# Reshaping a nanobody against an XRE-family transcriptional regulator

The target was a transcriptional regulator with an XRE-family HTH domain, from Nitrobacteraceae.

Target sequence: MIQRADVIFLEELGQRVMAARDIRGMSRKTLAQTSGISERYIALLESGRGNISIVLLRRVSNAMAISMIDLIPSGKPHCRWTDAARSISPQAGKH

Starting nanobody, numbered sequentially along the chain: QVQLQESGGGSVQAGGSLTLSCAASGYTSRLWIVGWFRQAPGKENEGVAAITLKFGITTYADSVKGRFTISRDNAKDTVYLRMNSLKPEDTAIYYCASREPSRDPLAPYKYWGQGTQVTVSS

Predicted structure:
């Protein structure tokens, strides 16, 4: 029985794959050709209905020149303004 | 309906650093991708870096990889371009631009800022 958390995870994974492909200007056909994975399977992955193996996900990430870490849902905030402001804002130390 | 406002440009010596900001206002919840572009005199407009706003997924031109970092702060509707190890060839007018979701991943960017000058002297 697929758990609710697994469905949510696969849906976000699919959305991340689609976003990475979109920002790189790649069609599904281009990603399929470059990764060696069928266009139909890529569509299944992007819709969140495919439980892709880690090896196939690695091929997808390589085809897009992106780390698998950037595709895998983590829940960890990476670009919080507070963290960026502390690291680069001189006004945080003014007084 | 969406306005983009760049800041942070200026003059710097080669090897120096600058951080550009792109503040978005209006219907910003519709934005999907924000990118930085640049144009030097006599050259074509070129993409520098872009970020997806929902997931923070980035892409960079080969000429800036390892030196430039794009980031976003969705709470402030702002995208940043941190430029390190600047070279004279980075001298250009820098524009931020954004686009909404599209069926065509090659669709042109719809909203453009006015540009900010970056000058890198040797």
């Amino acid at each position: 029985m697929i758990q609710r958390a697994d469905v949510i995870f696969l849906e976000e994974l699919g959305q991340r794959v689609m976003a990475a492909r979109d920002i790189r200007g790649m069609s599904r056909k281009t990603l399929a050709q470059t990764s060696g994975i069928s266009e139909r399977y890529i569509a299944l992955l992007e819709s969140g209905r495919g439980n892709i193996s880690i090896v196939l996900l690695r091929r997808v990430s390589n085809a897009m020149a992106i780390s698998m870490i950037d595709l895998i849902p983590s829940g960890k905030p990476h670009c919080r303004w507070t963290d960026a402001a502390r690291s680069i804002s001189p006004q945080a130390g003014k007084h | 309906q969406v306005q983009l406002q760049e800041s942070g440009g200026g003059s710097v010596q080669a090897g120096g650093s600058l951080t550009l900001s792109c503040a978005a206002s209006g219907y910003t919840s519709r934005l999907w991708i924000v990118g930085w572009f640049r144009q030097a005199p006599g050259k074509e407009n070129e993409g520098v870096a872009a970020i997806t706003l929902k997931f923070g997924i980035t892409t960079y031109a080969d000429s800036v990889k390892g030196r430039f970092t794009i980031s976003r702060d969705n709470a402030k509707d702002t995208v940043y371009l941190r430029m390190n190890s600047l070279k004279p060839e980075d001298t250009a007018i820098y524009y931020c631009a954004s686009r909404e979701p599209s069926r065509d991943p090659l669709a042109p960017y719809k909203y453009w800022g006015q540009g900010t000058q970056v000058t890198v002297s040797s």

All structures and outcomes described here were computed, and none was measured in an experiment.

## 1. T52F and T58A

With T52F and T58A in CDR2, the variant greatly underperformed the starting design in silico. Binder Thr52 had rested against target Ala19 and Ile23, and the Thr58 backbone had hydrogen-bonded to target Arg24. No reliable pose emerged, perhaps because phenylalanine crowded the helix. The starting design remained the template, the running best on which each variant was built.

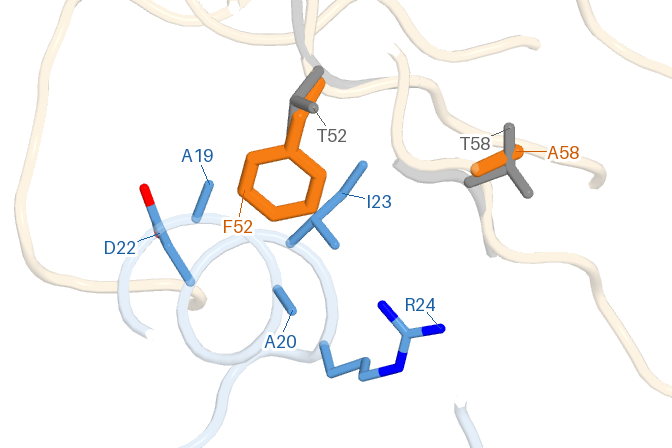
T52F and T58A, laid onto the template's pose near target Ala19, Ile23 and Arg24, with old side chains gray, new ones orange and target residues blue. Dashes in these pictures mark polar contacts in a single prediction; the text counts only contacts that most of the models share.

## 2. W32R and K54Y

The predicted effect of W32R in CDR1 and K54Y in CDR2 was strongly negative. Binder Trp32 had covered target Met18 and Ala19 and hydrogen-bonded to Asp22, while binder Lys54 had bonded to target Gln15. The variant could not be placed confidently, so the cause stayed unclear, and both replacements were dropped.

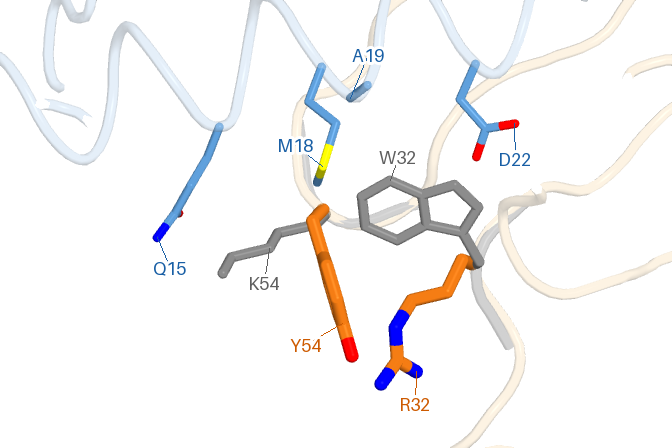
W32R and K54Y on the template's pose, beside target Gln15, Met18, Ala19 and Asp22.

## 3. I51L and T59Y

The CDR2 pair I51L and T59Y underperformed badly in silico and was discarded. Binder Thr59 had leaned on target Ile23, which Ile51 only grazed. Tyrosine may have been too large for that spot, though there was no dependable pose to confirm it.

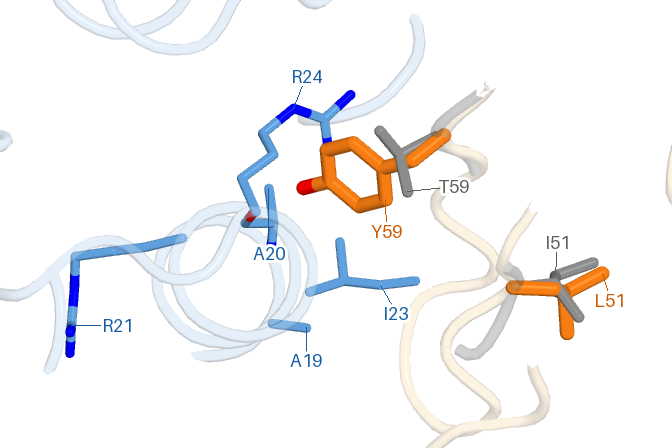
I51L and T59Y on the template's pose, near target Ile23 and Arg24.

## 4. I51P and F55E

I51P with F55E, both in CDR2, had a large negative predicted effect, and the template stood. Binder Phe55 had lain across target Glu12, Gln15, Arg16 and Ala19. The variant found no convincing pose. Glutamate plausibly sacrificed that aromatic cover while bringing like charge near target Glu12, and proline may have distorted the loop.

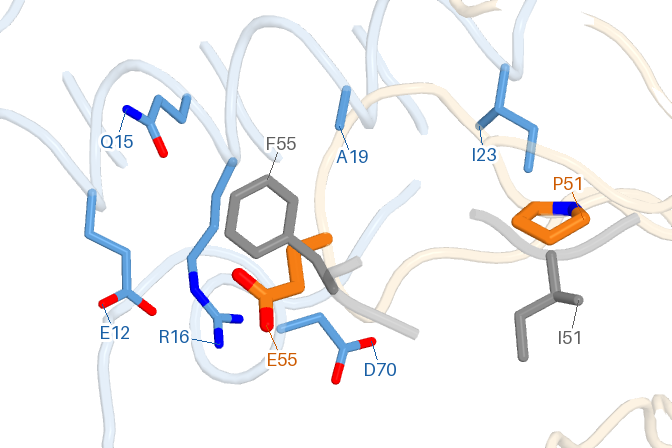
I51P and F55E on the template's pose, with target Glu12, Gln15, Arg16 and Ala19.

## 5. I51T and I57G

Carrying I51T and I57G in CDR2, this variant underperformed by a wide margin in silico and was set aside. Binder Ile57 had nestled against target Arg16 and Ala20, whereas Ile51 was peripheral. Glycine's lack of a side chain may explain why the binder could no longer be placed reliably.

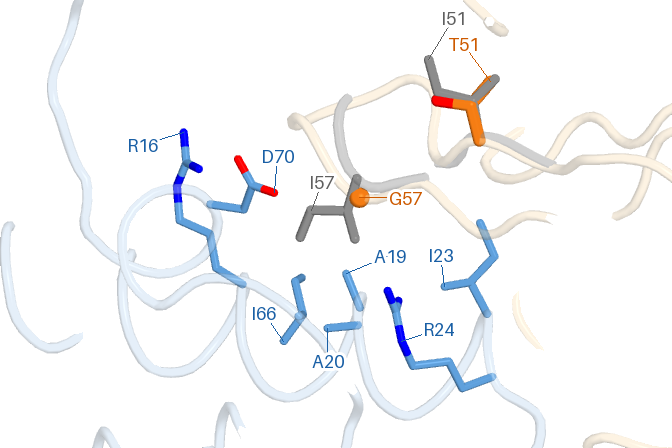
I51T and I57G on the template's pose, near target Arg16, Ala20 and Ile23.

## 6. I33L and T52R

For I33L in CDR1 and T52R in CDR2, the predicted effect was sharply negative, so neither was kept. Both original residues had touched target Ile23, with Thr52 also reaching target Ala19. A long, charged arginine probably suited this nonpolar patch poorly, but the pose was too uncertain to tell.

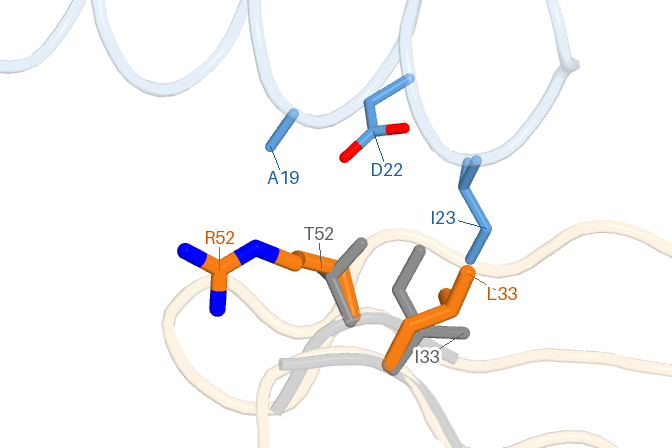
I33L and T52R on the template's pose, facing target Ala19, Asp22 and Ile23.

## 7. I57W and R99I

Combining I57W in CDR2 with R99I in CDR3 gave a variant that greatly underperformed in silico, leaving the template unchanged. Binder Arg99 had formed a salt bridge with target Asp22, which isoleucine could not do, and tryptophan may have overfilled the space by target Arg16 and Ala20. No trustworthy pose separated these explanations.

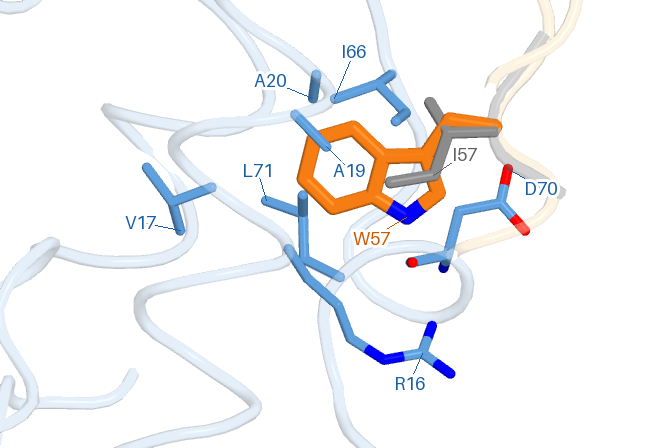
I57W on the template's pose, among target Arg16, Ala20, Ile66 and Asp70.

## 8. I57L and T58K

The CDR2 replacements I57L and T58K had a negative predicted effect and were not retained. In a shifted pose, binder Leu57 kept target Ala20 but traded Arg16 for Ala19, Ile66 and Asp70. Binder residue 58 lost its backbone hydrogen bond to target Arg24 and merely brushed Ile23. Binder Thr59 bonded to that arginine instead, apparently without making up the loss.

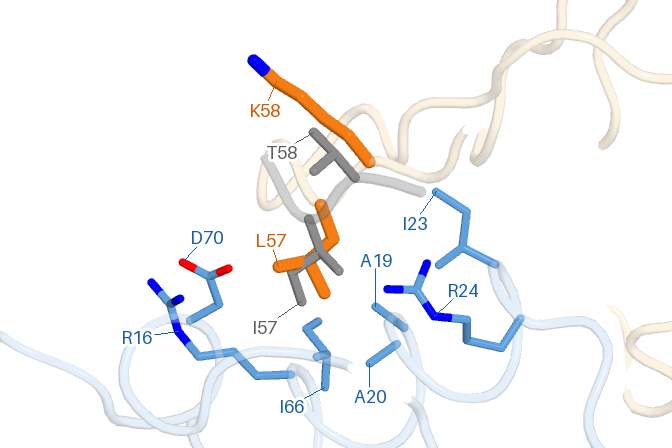
I57L and T58K with target Arg16, Ala20, Arg24, Ile66 and Asp70.

## 9. T59D and P105G

With T59D in CDR2 and P105G in CDR3, the variant far outperformed the template in silico and took its place. The pose was different. Binder Asp59 kept threonine's contact with target Ile23 and added Arg24, whose positive charge may have favored an acid, although no salt bridge appeared. Binder Gly105 only skimmed target Asp22 and Gly25, where proline had sat snugly. Glycine may have freed CDR3 to resettle, but neither replacement was tested alone.

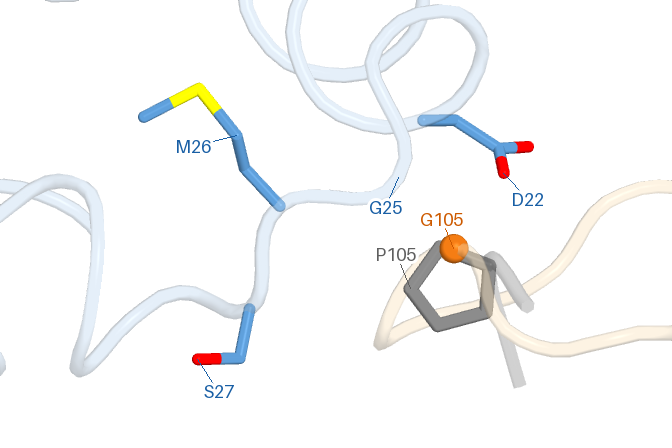
P105G beside target Asp22, Gly25, Met26 and Ser27.

## 10. R103S, D104S and L106G

The predicted effect of R103S, D104S and L106G in CDR3 was positive, and all three entered the template. Binder Ser103 preserved the backbone hydrogen bond to target Arg21. Binder Asp104 had rested on target Ser27, whereas serine lightly touched Arg21, Met26 and Ser27. Binder Leu106 had lacked a steady contact in the template, but Gly106 hydrogen-bonded through its backbone to target Asp22, including that residue's main chain. Smaller side chains plausibly let the loop approach more closely.

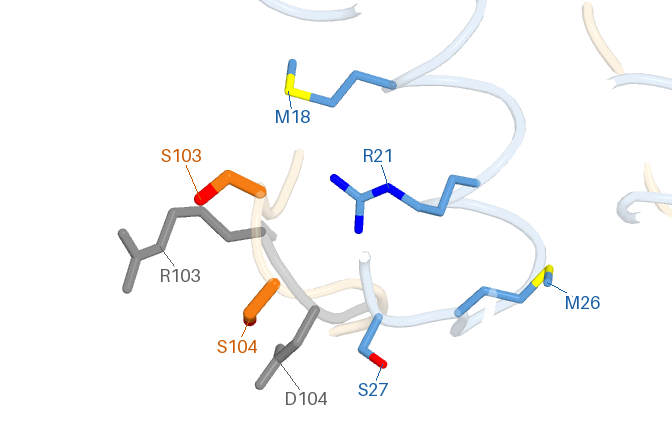
R103S and D104S with target Met18, Arg21, Met26 and Ser27.

## 11. D59E and S102R

D59E in CDR2 and S102R in CDR3 together underperformed heavily in silico and were dropped. Binder Glu59 gained a salt bridge to target Arg24, and binder Trp32 regained its original contacts. However, binder Arg102 lost serine's backbone hydrogen bond to target Asp22 and only grazed Met18, while binder Gly106 lost its bond to the main chain of target Asp22. Those backbone bonds may have mattered more than the gains.

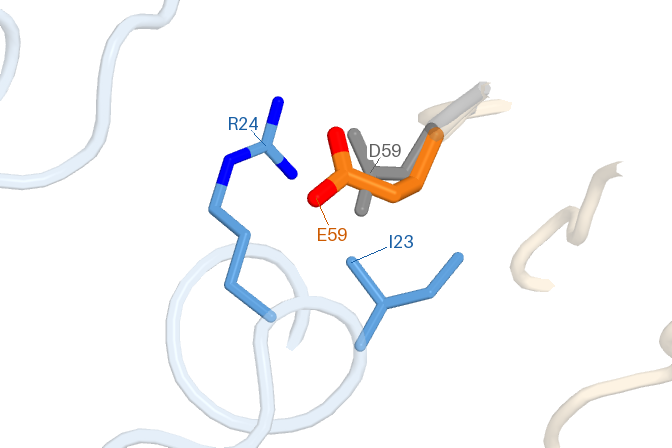
D59E near target Ile23 and Arg24, with the template laid onto the new pose.

## 12. K54Q, I57Y and G105K

A strongly negative predicted effect followed K54Q and I57Y in CDR2 plus G105K in CDR3, and none was kept. Binder Lys54 had bonded to target Gln15, Ile57 had fitted against target Arg16 and Ala20, and Gly105 had skirted the helix end. Added bulk at 57 or 105 could have interfered, but no clear pose was found.

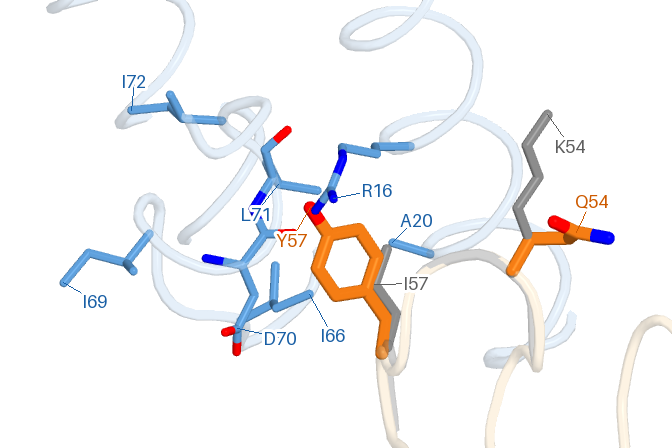
K54Q and I57Y on the template's pose, with target Arg16, Ala20, Ile66 and Asp70.

## 13. A50I, T52M and G106H

The predicted effect of A50I and T52M in CDR2 with G106H in CDR3 was roughly neutral, so the template stayed. Binder Ile50 still met target Ile23, while Met52 kept only target Ala19. Binder His106 lost the bonds to target Asp22, and Phe55 lost target Ala19. The shifted pose may have compensated by bringing binder Leu31 and Leu53 onto target Trp81, and binder Lys54 onto target Thr82.

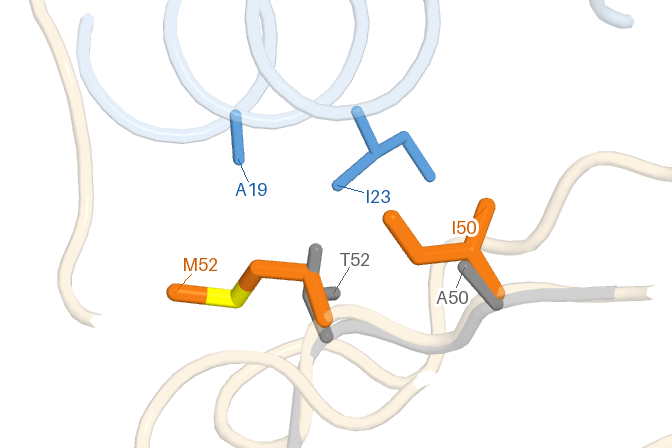
A50I and T52M by target Ala19 and Ile23, with the template laid onto the new pose.

## 14. I33Y, T58I and R99V

Spanning all three CDRs, I33Y, T58I and R99V underperformed severely in silico and were discarded. Binder Ile33 had contacted target Ile23, and the Thr58 backbone target Arg24. Binder Arg99 had held target Asp22 by both its charge and its backbone, a role valine could not fill. That loss was a plausible cause, though the variant's pose was unresolved.

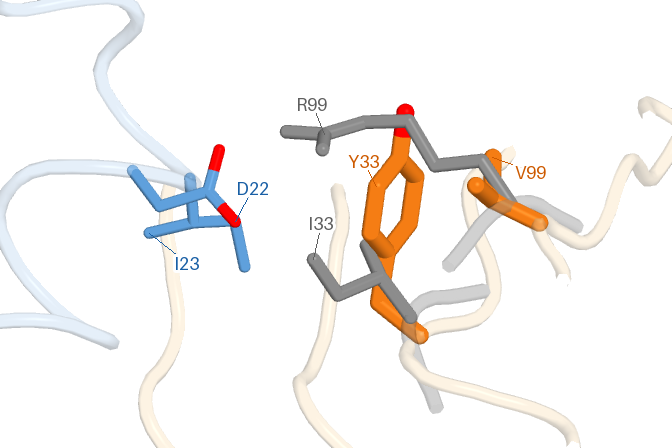
I33Y and R99V on the template's pose, next to target Asp22 and Ile23.

## 15. R99F and S104R

In CDR3, R99F and S104R had a large negative predicted effect, and the template stood. Binder Ser104 had made only glancing contacts, while phenylalanine removed the charge that paired binder position 99 with target Asp22. As with the other Arg99 replacements, no reliable pose emerged, suggesting that the salt bridge mattered.

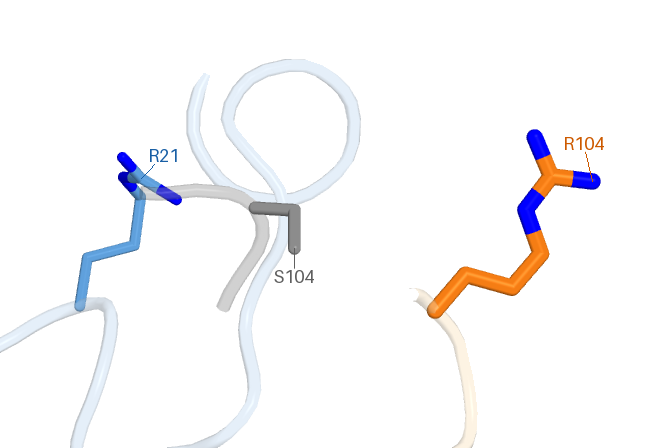
S104R on the template's pose, near target Arg21.

## 16. E100R and P101L

The variant with E100R and P101L in CDR3 outperformed the template in silico and succeeded it. Binder Glu100 had lacked a steady contact, whereas Arg100 just reached target Asp22. Binder Pro101 had brushed that aspartate, but Leu101 settled against target Ala19. The binder's Ser103 backbone also gained a hydrogen bond to target Arg28. Better charge matching and new nonpolar contact could both have contributed.

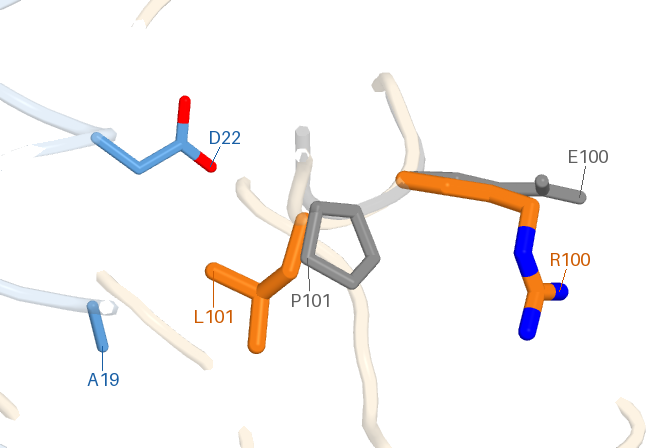
E100R and P101L with target Ala19 and Asp22.

## 17. S102R and G105V

For the CDR3 pair S102R and G105V, the predicted effect was negative, and neither was adopted. Binder Val105 pressed on target Met26 and Ser27, where glycine had made little contact. Binder Arg102 kept the backbone bond to target Asp22, which binder Leu101 now also touched. Yet the pose shifted, and the backbone bonds from binder Ser103 to target Arg28 and binder Gly106 to target Asp22 disappeared, probably outweighing the added packing.

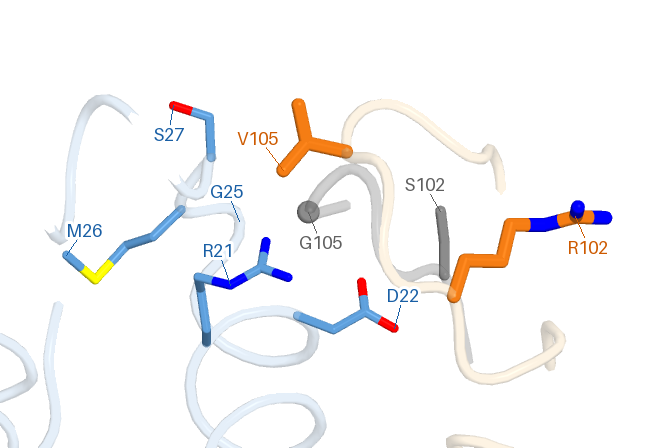
S102R and G105V near target Asp22, Met26 and Ser27, with the template laid onto the new pose.

## The resulting design and the target's preferences

Variant 16 was the overall best, carrying T59D, E100R, P101L, R103S, D104S, P105G and L106G. It far outperformed the starting nanobody in silico, with a confidently predicted interface.

Final sequence: QVQLQESGGGSVQAGGSLTLSCAASGYTSRLWIVGWFRQAPGKENEGVAAITLKFGITDYADSVKGRFTISRDNAKDTVYLRMNSLKPEDTAIYYCASRRLSSSGGAPYKYWGQGTQVTVSS

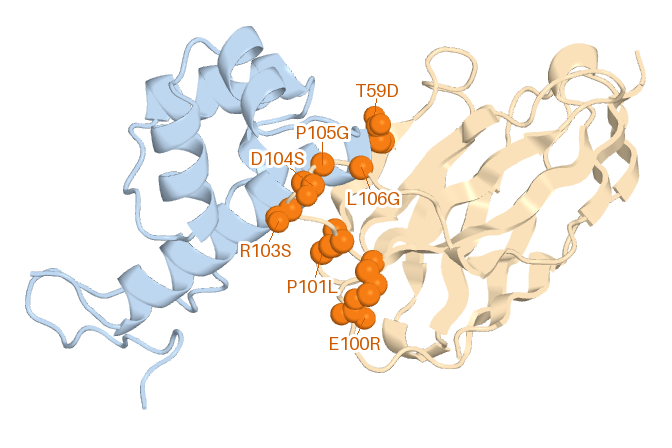
The final complex, with the target pale blue, the binder pale orange and side chains that differ from the start as orange spheres.

The predictions favored compact, uncharged side chains at binder positions 33, 50 and 52 around target Ile23, although Ile50 and Met52 were tolerated in a shifted pose. Along the same helix, they favored aromatic Phe55 over target Glu12, Gln15, Arg16 and Ala19, Ile57 against target Arg16 and Ala20, and Leu101 on target Ala19. The binder's Thr58 backbone and short, acidic Asp59 met target Arg24.

Target Asp22 was the polar hub, engaged by binder Arg99 and the backbones of Ser102 and Gly106, while the binder's Ser103 backbone reached target Arg21 and Arg28. The predictions thus favored a positive charge at 99 and serine or glycine from 102 to 106.

Because replacements always came in groups, the choices to avoid remained inferences. The predictions disfavored variants that removed Arg99 or Phe55, replaced Ile57, put aromatic rings at 33, 52 or 59, or enlarged 102 or 105.